# Swapping residues in an antibody Fv against an HTH cro/C1-type protein

The target is a bacterial HTH cro/C1-type domain-containing protein: MEDKFGYMEIRLNELLKKKGLSKNKLSYKAEMNWKQIDNYCTNNITRLDVFVLCKLCTVLDCKIEDLLVFHPSETK

The starting Fv, with heavy and light chains each numbered sequentially: VH: QVQLVESGGGLIQPGGSLRLSCAVSGFTFSDSMMTWVRQAPGKGLEWVSVITLLGLKNYADSVVGRFTISRDNSKNTLYLQMNSLRAEDTAVYYCASRVFDDELDEPVDYWGQGTLVTVSS VL: DIQMTQSPSTLSASVGDRVTITCRASQSDDDFVAWYQQKPGKAPKLLIYDDNKLQSGVPSRFSGSGSGTEFTLTISSLQPDDFATYYCQQHGSNSRSTFGQGTKVDIK

Computed backbone of the complex, before any changes:
């Protein structure tokens, strides 16, 4: 997504640090492969699966706004 | 010491029912993923069913609608209820668990010894 | 269900040989693959998980690679203890799983 529409930040890496959870343990608990987790942590995805979001919020015991942050475009 | 012990196998006629049990010790059962895998004599491994860490149940196409996986956390026991049995269900049935080892930071597999189910006339 | 096709079904090899076993999935997915070793009369033993991660305690001559629909187990220098049957297993994020049909590694 280009900067015109802002961007979505996925704060998975920060949540893992806050909760003291390794990527391997998240992979186990959420039943997600390591590459998928890494893509979420590095914001290297363009499509979100609602069920995956539910799994992440459940395993991390967090709200969706803790995980996803929208950043509006600066040109607006 | 981790142990998984299957029981309840035996000889049954086609169309019959059988309930397998897997007794678990040596790890926190309620936090584990539990799986049934079968192996027909002289054949390869076939995944049968799972109860996931999130409590979801799933089944192979070959058994869906006939088999039901369940667990009783108070007894540390996994079950497989097998109904409408067929000759092709003849196999050694293993229970298995994938448990996360925090010290190694990796999943670890544990397998039982298997229990034989024979379906024949 | 995703189908997992292993090749070869059997192979003959000598101690010291490099052995390669391939597993092909019927669909490309975000799933991950595990590799197991099984000897007669015993339960399977996990070797490789999450496509290419070596289980603790497994000799470093074992390695996994691949992505998409093609995955490979390699034994860099076959040892006497490695004569066994090997299975790949696909683990889907949808909680379904499928084993390949197996590859028997026999002594030449």
């Amino acid at each position: 997504m280009e900067d015109k529409f802002g961007y979505m930040e996925i704060r998975l890496n920060e949540l893992l640090k806050k909760k003291g959870l390794s990527k391997n343990k998240l992979s186990y608990k959420a039943e997600m492969n390591w590459k998928q987790i890494d893509n979420y942590c590095t914001n290297n995805i363009t499509r979100l699966d609602v069920f995956v979001l539910c799994k992440l919020c459940t395993v991390l015991d967090c709200k969706i706004e803790d995980l996803l942050v929208f950043h509006p475009s600066e040109t607006k | 010491q981790v142990q998984l012990v299957e029981s309840g196998g035996g000889l049954i006629q086609p169309g019959g029912s059988l309930r397998l049990s897997c007794a678990v010790s040596g790890f926190t059962f309620s936090d584990s993923m539990m799986t049934w895998v079968r192996q027909a004599p002289g054949k390869g491994l076939e995944w049968v069913s799972v109860i996931t860490l999130l409590g979801l149940k799933n089944y192979a196409d070959s058994v869906v609608g006939r088999f039901t996986i369940s667990r009783d956390n108070s007894k540390n026991t996994l079950y497989l209820q097998m109904n409408s049995l067929r000759a092709e269900d003849t196999a050694v049935y293993y229970c298995a668990s994938r448990v996360f080892d925090d010290e190694l930071d990796e999943p670890v597999d544990y397998w039982g010894q298997g229990t034989l189910v024979t379906v024949s006339s | 269900d995703i189908q997992m096709t292993q090749s070869p079904s059997t192979l003959s090899a000598s101690v010291g040989d490099r052995v390669t076993i391939t597993c092909r999935a019927s669909q490309s997915d975000d799933d991950f693959v595990a590799w197991y070793q099984q000897k007669p009369g015993k339960a399977p033993k996990l070797l490789i998980y999450d496509d290419n991660k070596l289980q603790s305690g497994v000799p470093s001559r074992f390695s996994g690679s691949g992505s998409g629909t093609e995955f490979t187990l390699t034994i860099s220098s076959l040892q006497p203890d490695d004569f066994a049957t090997y299975y790949c297993q696909q683990h889907g994020s949808n909680s379904r799983s499928t084993f390949g049909q197996g590859t028997k590694v026999d002594i030449k």

Nothing here has been assayed; all structures and effects on binding are a model's predictions.

## Heavy Thr52 to Ser, Leu54 to Phe and Arg98 to Ile

Problem: Which way does predicted binding move with these swaps?

Solution: Upward, so this variant becomes the baseline, the best design so far. Heavy Leu54 packs only against target Lys55, whereas the broader Phe also reaches Ala30 and Val59. Heavy Ile98 keeps Arg's backbone hydrogen bond to target Tyr28 and adds packing there, while Ser52 loosens Thr's contact with Glu31. Extra nonpolar contact plausibly helps, though no swap can be credited alone.

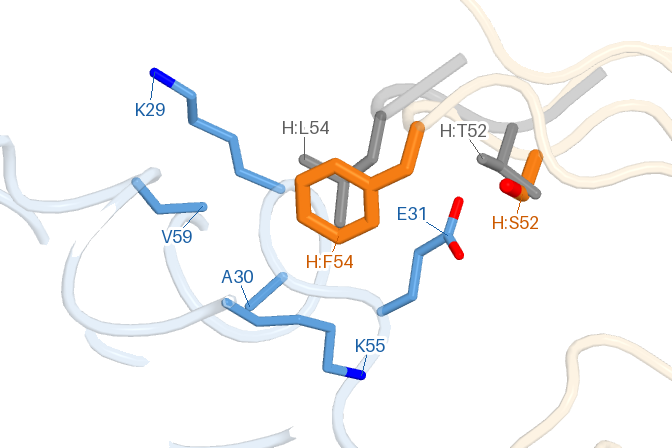
Heavy Leu54 to Phe and Thr52 to Ser near target Ala30, Glu31, Lys55 and Val59, with old side chains gray, new ones orange and target residues blue. The close-ups each come from a single predicted structure, whose polar contacts are dashed; the description keeps to bonds found in a majority of the models.

## Heavy Leu56 to Thr and Asp105 to Gly

Problem: Is predicted binding diminished in this variant?

Solution: Yes, greatly, and no reliable pose emerges. Heavy Asp105 hydrogen-bonds to target Ser22 and makes a backbone bond with Asn24, while Leu56 has no steady contact. Gly removes the carboxylate and may loosen CDR-H3, making it the likelier culprit.

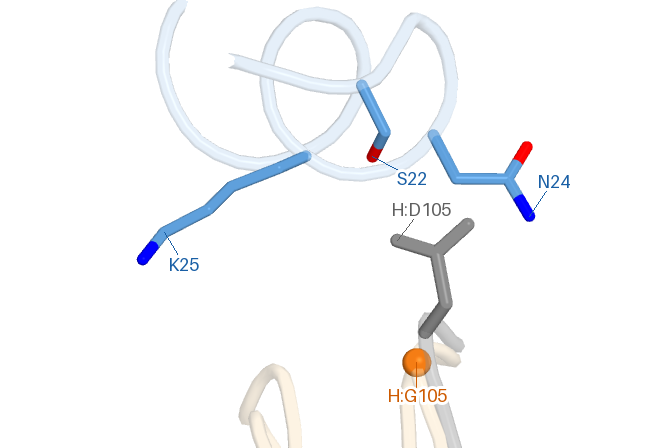
Heavy Asp105 to Gly, overlaid on the earlier pose, near target Ser22, Asn24 and Lys25.

## Light Asp30 to Glu

Problem: Is this variant expected to bind less well than the baseline?

Solution: No, about as well. Light Asp30 makes a backbone hydrogen bond with target Asn33; the longer Glu bonds to Gln36 instead. The trade appears even, and Asp stays.

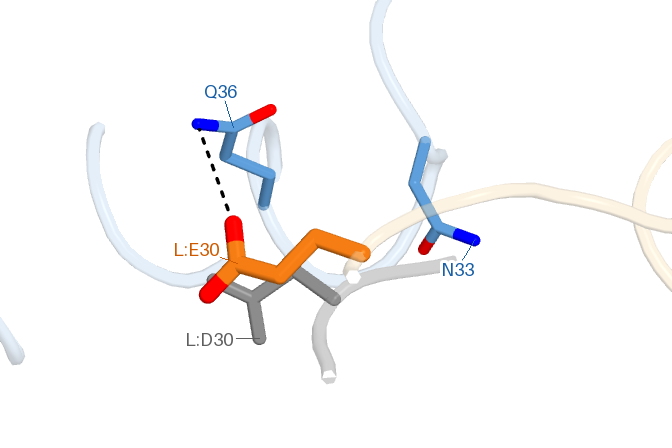
Light Asp30 to Glu near target Asn33 and Gln36.

## Heavy Asp102 to Ser

Problem: In which direction does this swap move predicted binding?

Solution: Sharply downward, with no dependable pose. Heavy Asp102 forms a salt bridge with target Lys25, which a short, neutral Ser cannot replace. Since nothing else is swapped, that charge pair looks like an anchor.

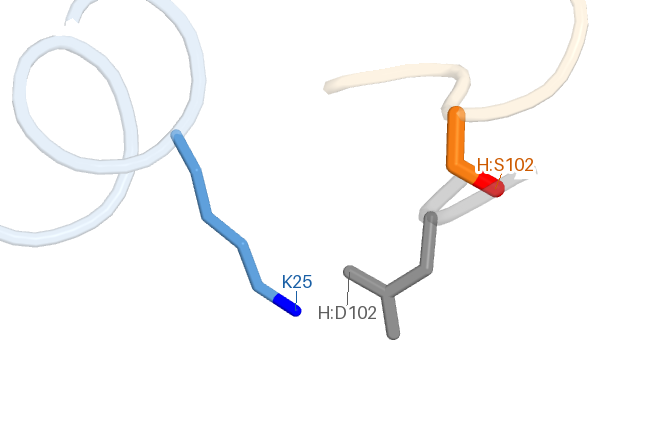
Heavy Asp102 to Ser near target Lys25.

## Heavy Ser52 to Thr and light Asp51 to Val

Problem: Do these swaps diminish predicted binding?

Solution: No, it is essentially undiminished. Heavy position 52 only grazes target Glu31 either way, and neither residue at light 51 makes steady contact. Elsewhere, light Phe32 gains packing on target Glu31 and Met32, and light Asp50 on Asn33, while light Ser95 loses its hydrogen bond to Glu31. These shifts may cancel, and the baseline stands.

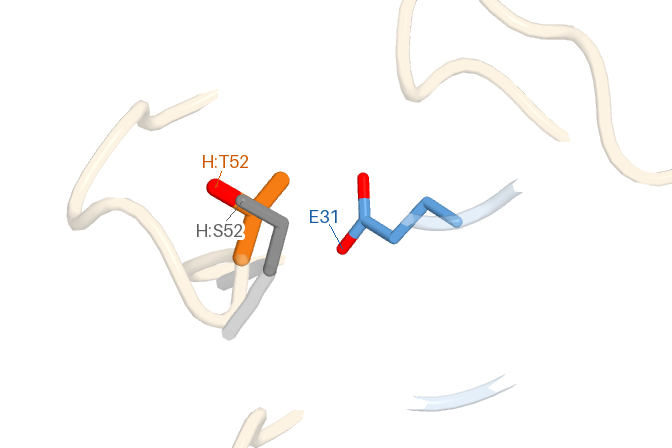
Heavy Ser52 to Thr near target Glu31.

## Heavy Phe100 to Leu, light Phe32 to Ile and light Tyr49 to Asn

Problem: Does this variant bind less well than the baseline in the model?

Solution: Yes, less well. Heavy Leu100 still packs on target Asn24, Lys25 and Tyr28. Light Ile32 keeps contact with target Asn33 and adds Lys35, and light framework position 49 moves its hydrogen bond from Asn24 to Tyr28.

The pose shifts, however. Heavy Leu53 leaves target Tyr28 and Lys29, and heavy Ile98 loses its backbone bond to Tyr28. Gains elsewhere, including a salt bridge from heavy Asp105 to target Lys25, apparently fail to compensate. The lost aromatic rings may help seat the Fv, but their roles cannot be separated.

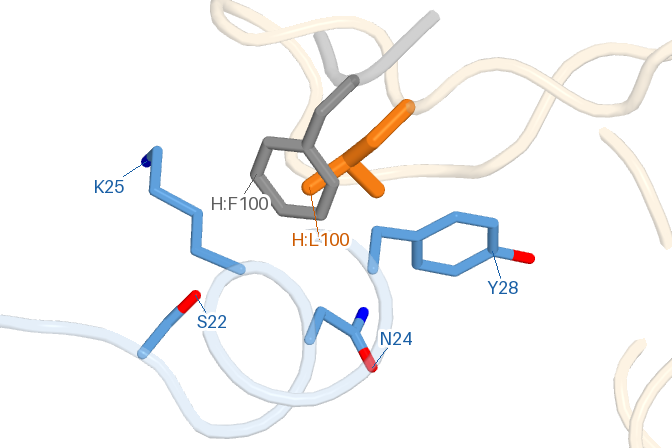
Heavy Phe100 to Leu near target Asn24, Lys25 and Tyr28.

## Heavy Leu53 to Gln

Problem: Where does predicted binding go with this swap?

Solution: Far downward, and the model settles on no convincing pose. Heavy Leu53 packs against target Tyr28, Lys29 and Glu31, with a backbone hydrogen bond to Glu31. A polar amide probably suits the tyrosine ring and lysine's hydrocarbon stem poorly.

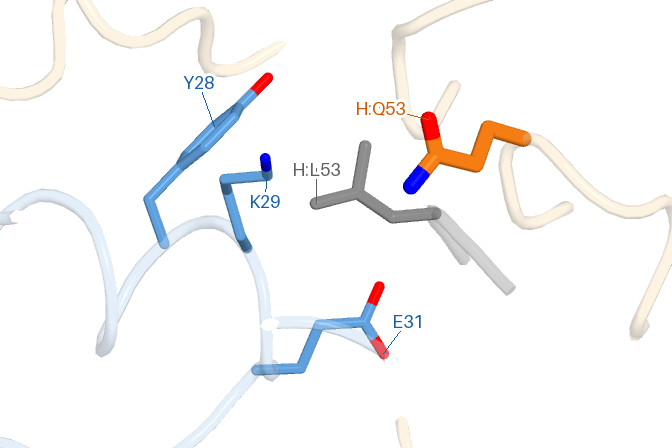
Heavy Leu53 to Gln, overlaid on the earlier pose, near target Tyr28, Lys29 and Glu31.

## Light Asp30 to Tyr and Phe32 to Ser

Problem: Is predicted binding diminished by this pair?

Solution: No, it is enhanced, and both swaps enter the baseline. Light Tyr30 keeps the backbone hydrogen bond to target Asn33, and light Ser32 replaces Phe's packing on Asn33 with a hydrogen bond. A small hydroxyl may suit that amide better than a ring does, though Tyr30 could also contribute.

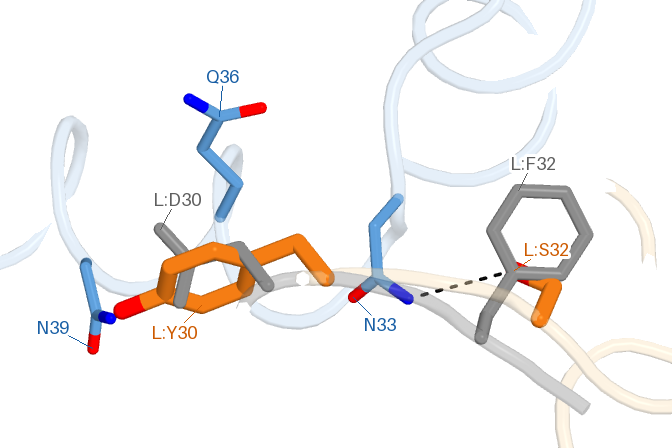
Light Asp30 to Tyr and Phe32 to Ser near target Asn33 and Gln36.

## Light Asp50 to Ser

Problem: Is this variant predicted to bind less well than the baseline?

Solution: No, it binds better in the model, and Ser50 is carried forward. Both residues only brush target Ser27 and Trp34. However, neighboring light Asp51 gains a hydrogen bond to target Asn33, while heavy Leu53 stops packing on Glu31. The benefit may be indirect: removing one of two adjacent negative charges could let CDR-L2 settle.

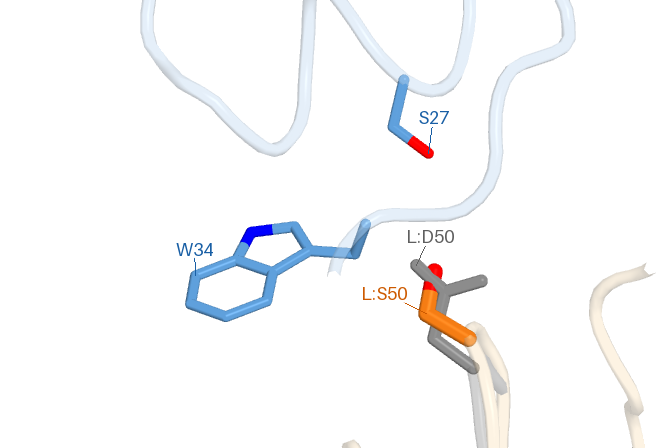
Light Asp50 to Ser near target Ser27 and Trp34.

## Light Gln55 to Tyr

Problem: Which way does this swap take predicted binding?

Solution: Downward. Neither residue touches the target steadily, and light Lys53 even gains packing on target Asn24. The contacts do not explain the loss.

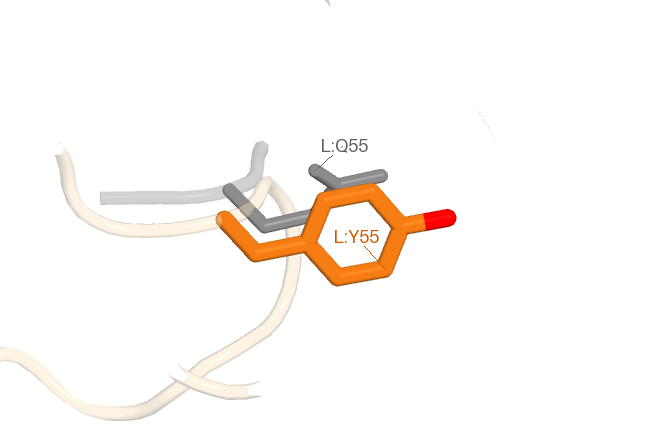
Light Gln55 to Tyr, with no target residue close enough to draw.

## Light Asp31 to Phe and Ser50 to Asp

Problem: Is predicted binding diminished in this variant?

Solution: Yes, severely. Light Asp31 makes a backbone hydrogen bond with target Asn33, whereas Phe only skims Asn33 and Lys35. Position 50 stays marginal. Light Asp51 trades its Asn33 bond for a salt bridge to target Lys35, light Lys53 moves from Trp34 to Asn24, and light Ser95 releases Glu31. Disrupted bonding around Asn33 is a plausible cause, and both swaps may contribute.

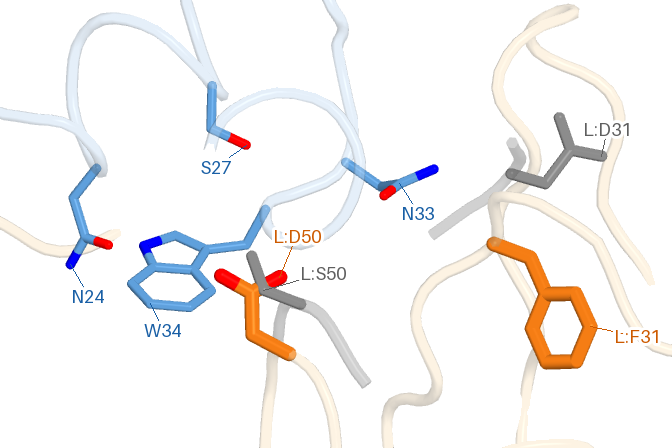
Light Ser50 to Asp and Asp31 to Phe near target Asn24, Ser27, Asn33 and Trp34.

## Light Tyr30 to Phe and Ser95 to Trp

Problem: Is this variant expected to bind less well than the baseline?

Solution: Yes, far less well. In the current baseline, light Tyr30 packs on target Asn33 and Gln36; Phe makes no steady contact. Light Trp95 keeps the hydrogen bond to target Glu31 and adds packing. Light Ser32 and Asp51 lose their Asn33 bonds, although light Asp31 gains contact there. Either the missing hydroxyl or Trp's bulk could unsettle these loops.

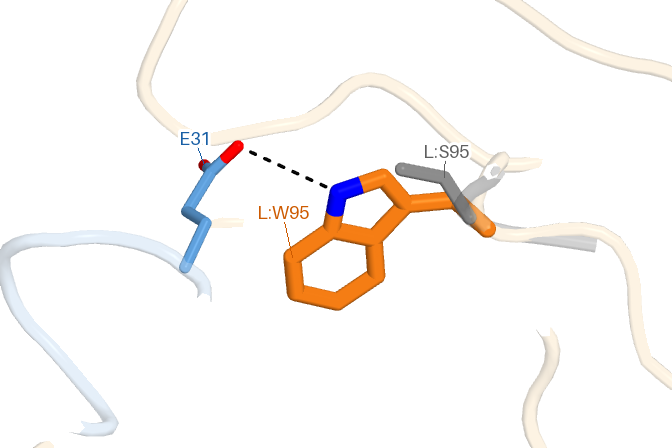
Light Ser95 to Trp near target Glu31, with the old binder overlaid on the new pose.

## Heavy Leu53 to Phe and Asp105 to Leu

Problem: In which direction does predicted binding move with this pair?

Solution: Steeply downward, leaving no trustworthy pose. Phe may be too bulky where heavy Leu53 meets target Tyr28 and Lys29, and Leu lacks the carboxylate that heavy Asp105 offers near Ser22 and Asn24. Either could account for the drop.

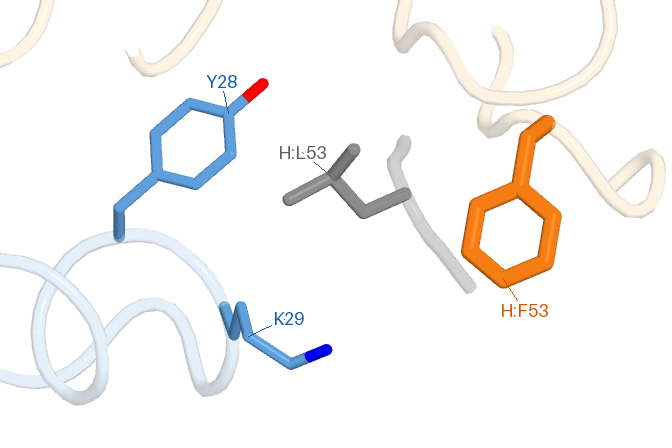
Heavy Leu53 to Phe, overlaid on the earlier pose, near target Tyr28 and Lys29.

## Light Asp51 to Ser

Problem: Does this swap diminish predicted binding?

Solution: Yes, it does. Ser loses Asp's hydrogen bond to target Asn33; light Ser32 also loses its Asn33 bond, and light Tyr30 leaves Gln36. The earlier variant with Val here holds level, but Asp51 has no steady contact in that baseline. It seems to matter once it engages Asn33.

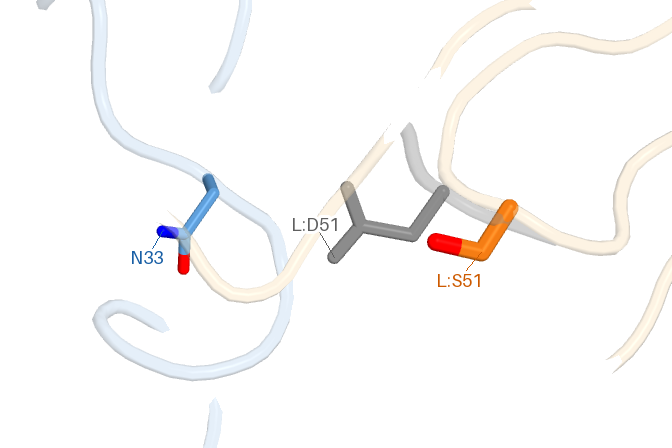
Light Asp51 to Ser near target Asn33.

## Light Ser93 to Leu

Problem: Does this variant bind less well than the baseline in the model?

Solution: No, about as well. Light Ser93 only grazes target Glu31 and Lys55, and Leu makes no steady contact. Little appears to be at stake, and Ser stays.

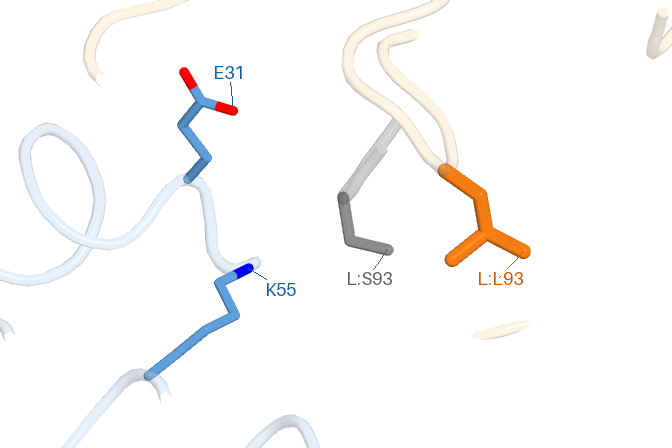
Light Ser93 to Leu near target Glu31 and Lys55.

## Heavy Met33 to Tyr, light Ser50 to Asp and light Ser93 to Leu

Problem: Which way does predicted binding move with these swaps?

Solution: Downward. Heavy Tyr33 brushes target Glu31, where Met has no steady contact, and light Leu93 makes only glancing contacts. Light Asp50 now hydrogen-bonds to target Ser27 and packs on Trp34, so the contacts do not explain the decline. Leu93 alone is neutral, which points toward Tyr33 or Asp50, and the latter reverses an earlier gain.

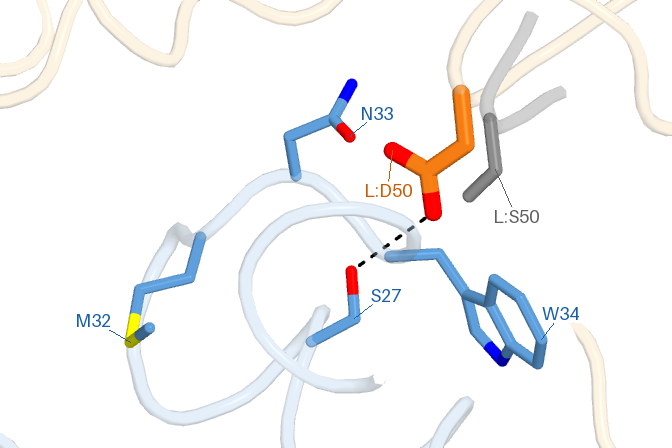
Light Ser50 to Asp near target Ser27, Met32, Asn33 and Trp34.

## The resulting design

The best design carries heavy Ser52, Phe54 and Ile98 with light Tyr30, Ser32 and Ser50. It is predicted to bind far better than the start, with moderate confidence in its interface.

Its sequence: VH: QVQLVESGGGLIQPGGSLRLSCAVSGFTFSDSMMTWVRQAPGKGLEWVSVISLFGLKNYADSVVGRFTISRDNSKNTLYLQMNSLRAEDTAVYYCASIVFDDELDEPVDYWGQGTLVTVSS VL: DIQMTQSPSTLSASVGDRVTITCRASQSDYDSVAWYQQKPGKAPKLLIYSDNKLQSGVPSRFSGSGSGTEFTLTISSLQPDDFATYYCQQHGSNSRSTFGQGTKVDIK

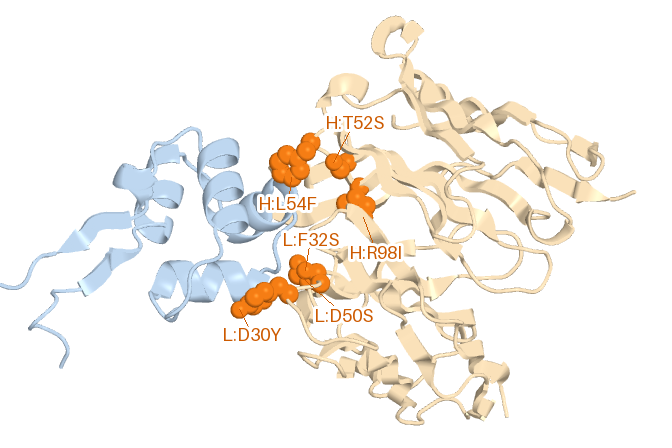
The final complex, with the target pale blue, the binder pale orange and side chains that differ from the start as orange spheres.

## What this target wants

The predictions favor nonpolar side chains around target Tyr28: heavy Leu53, Ile98 and Phe100, with heavy Phe54 covering the nearby Ala30, Lys55 and Val59. They favor carboxylates at heavy 102, opposite target Lys25, and heavy 105, beside Ser22 and Asn24. Support is most direct for Leu53 and Asp102, each swapped alone.

Around target Asn33, they favor polar partners in light Asp31, Ser32 and Asp51, with light Tyr30 packing alongside and a small, neutral Ser at light 50. Light Tyr49, Lys53 and Ser95 complete the interface at target Asn24, Trp34 and Glu31.

They disfavor Gln at heavy 53, stripping the CDR-H3 carboxylates, restoring light Asp50, placing Tyr at light 55, and disturbing the hydrogen bonds to Asn33, even when new contacts appear elsewhere.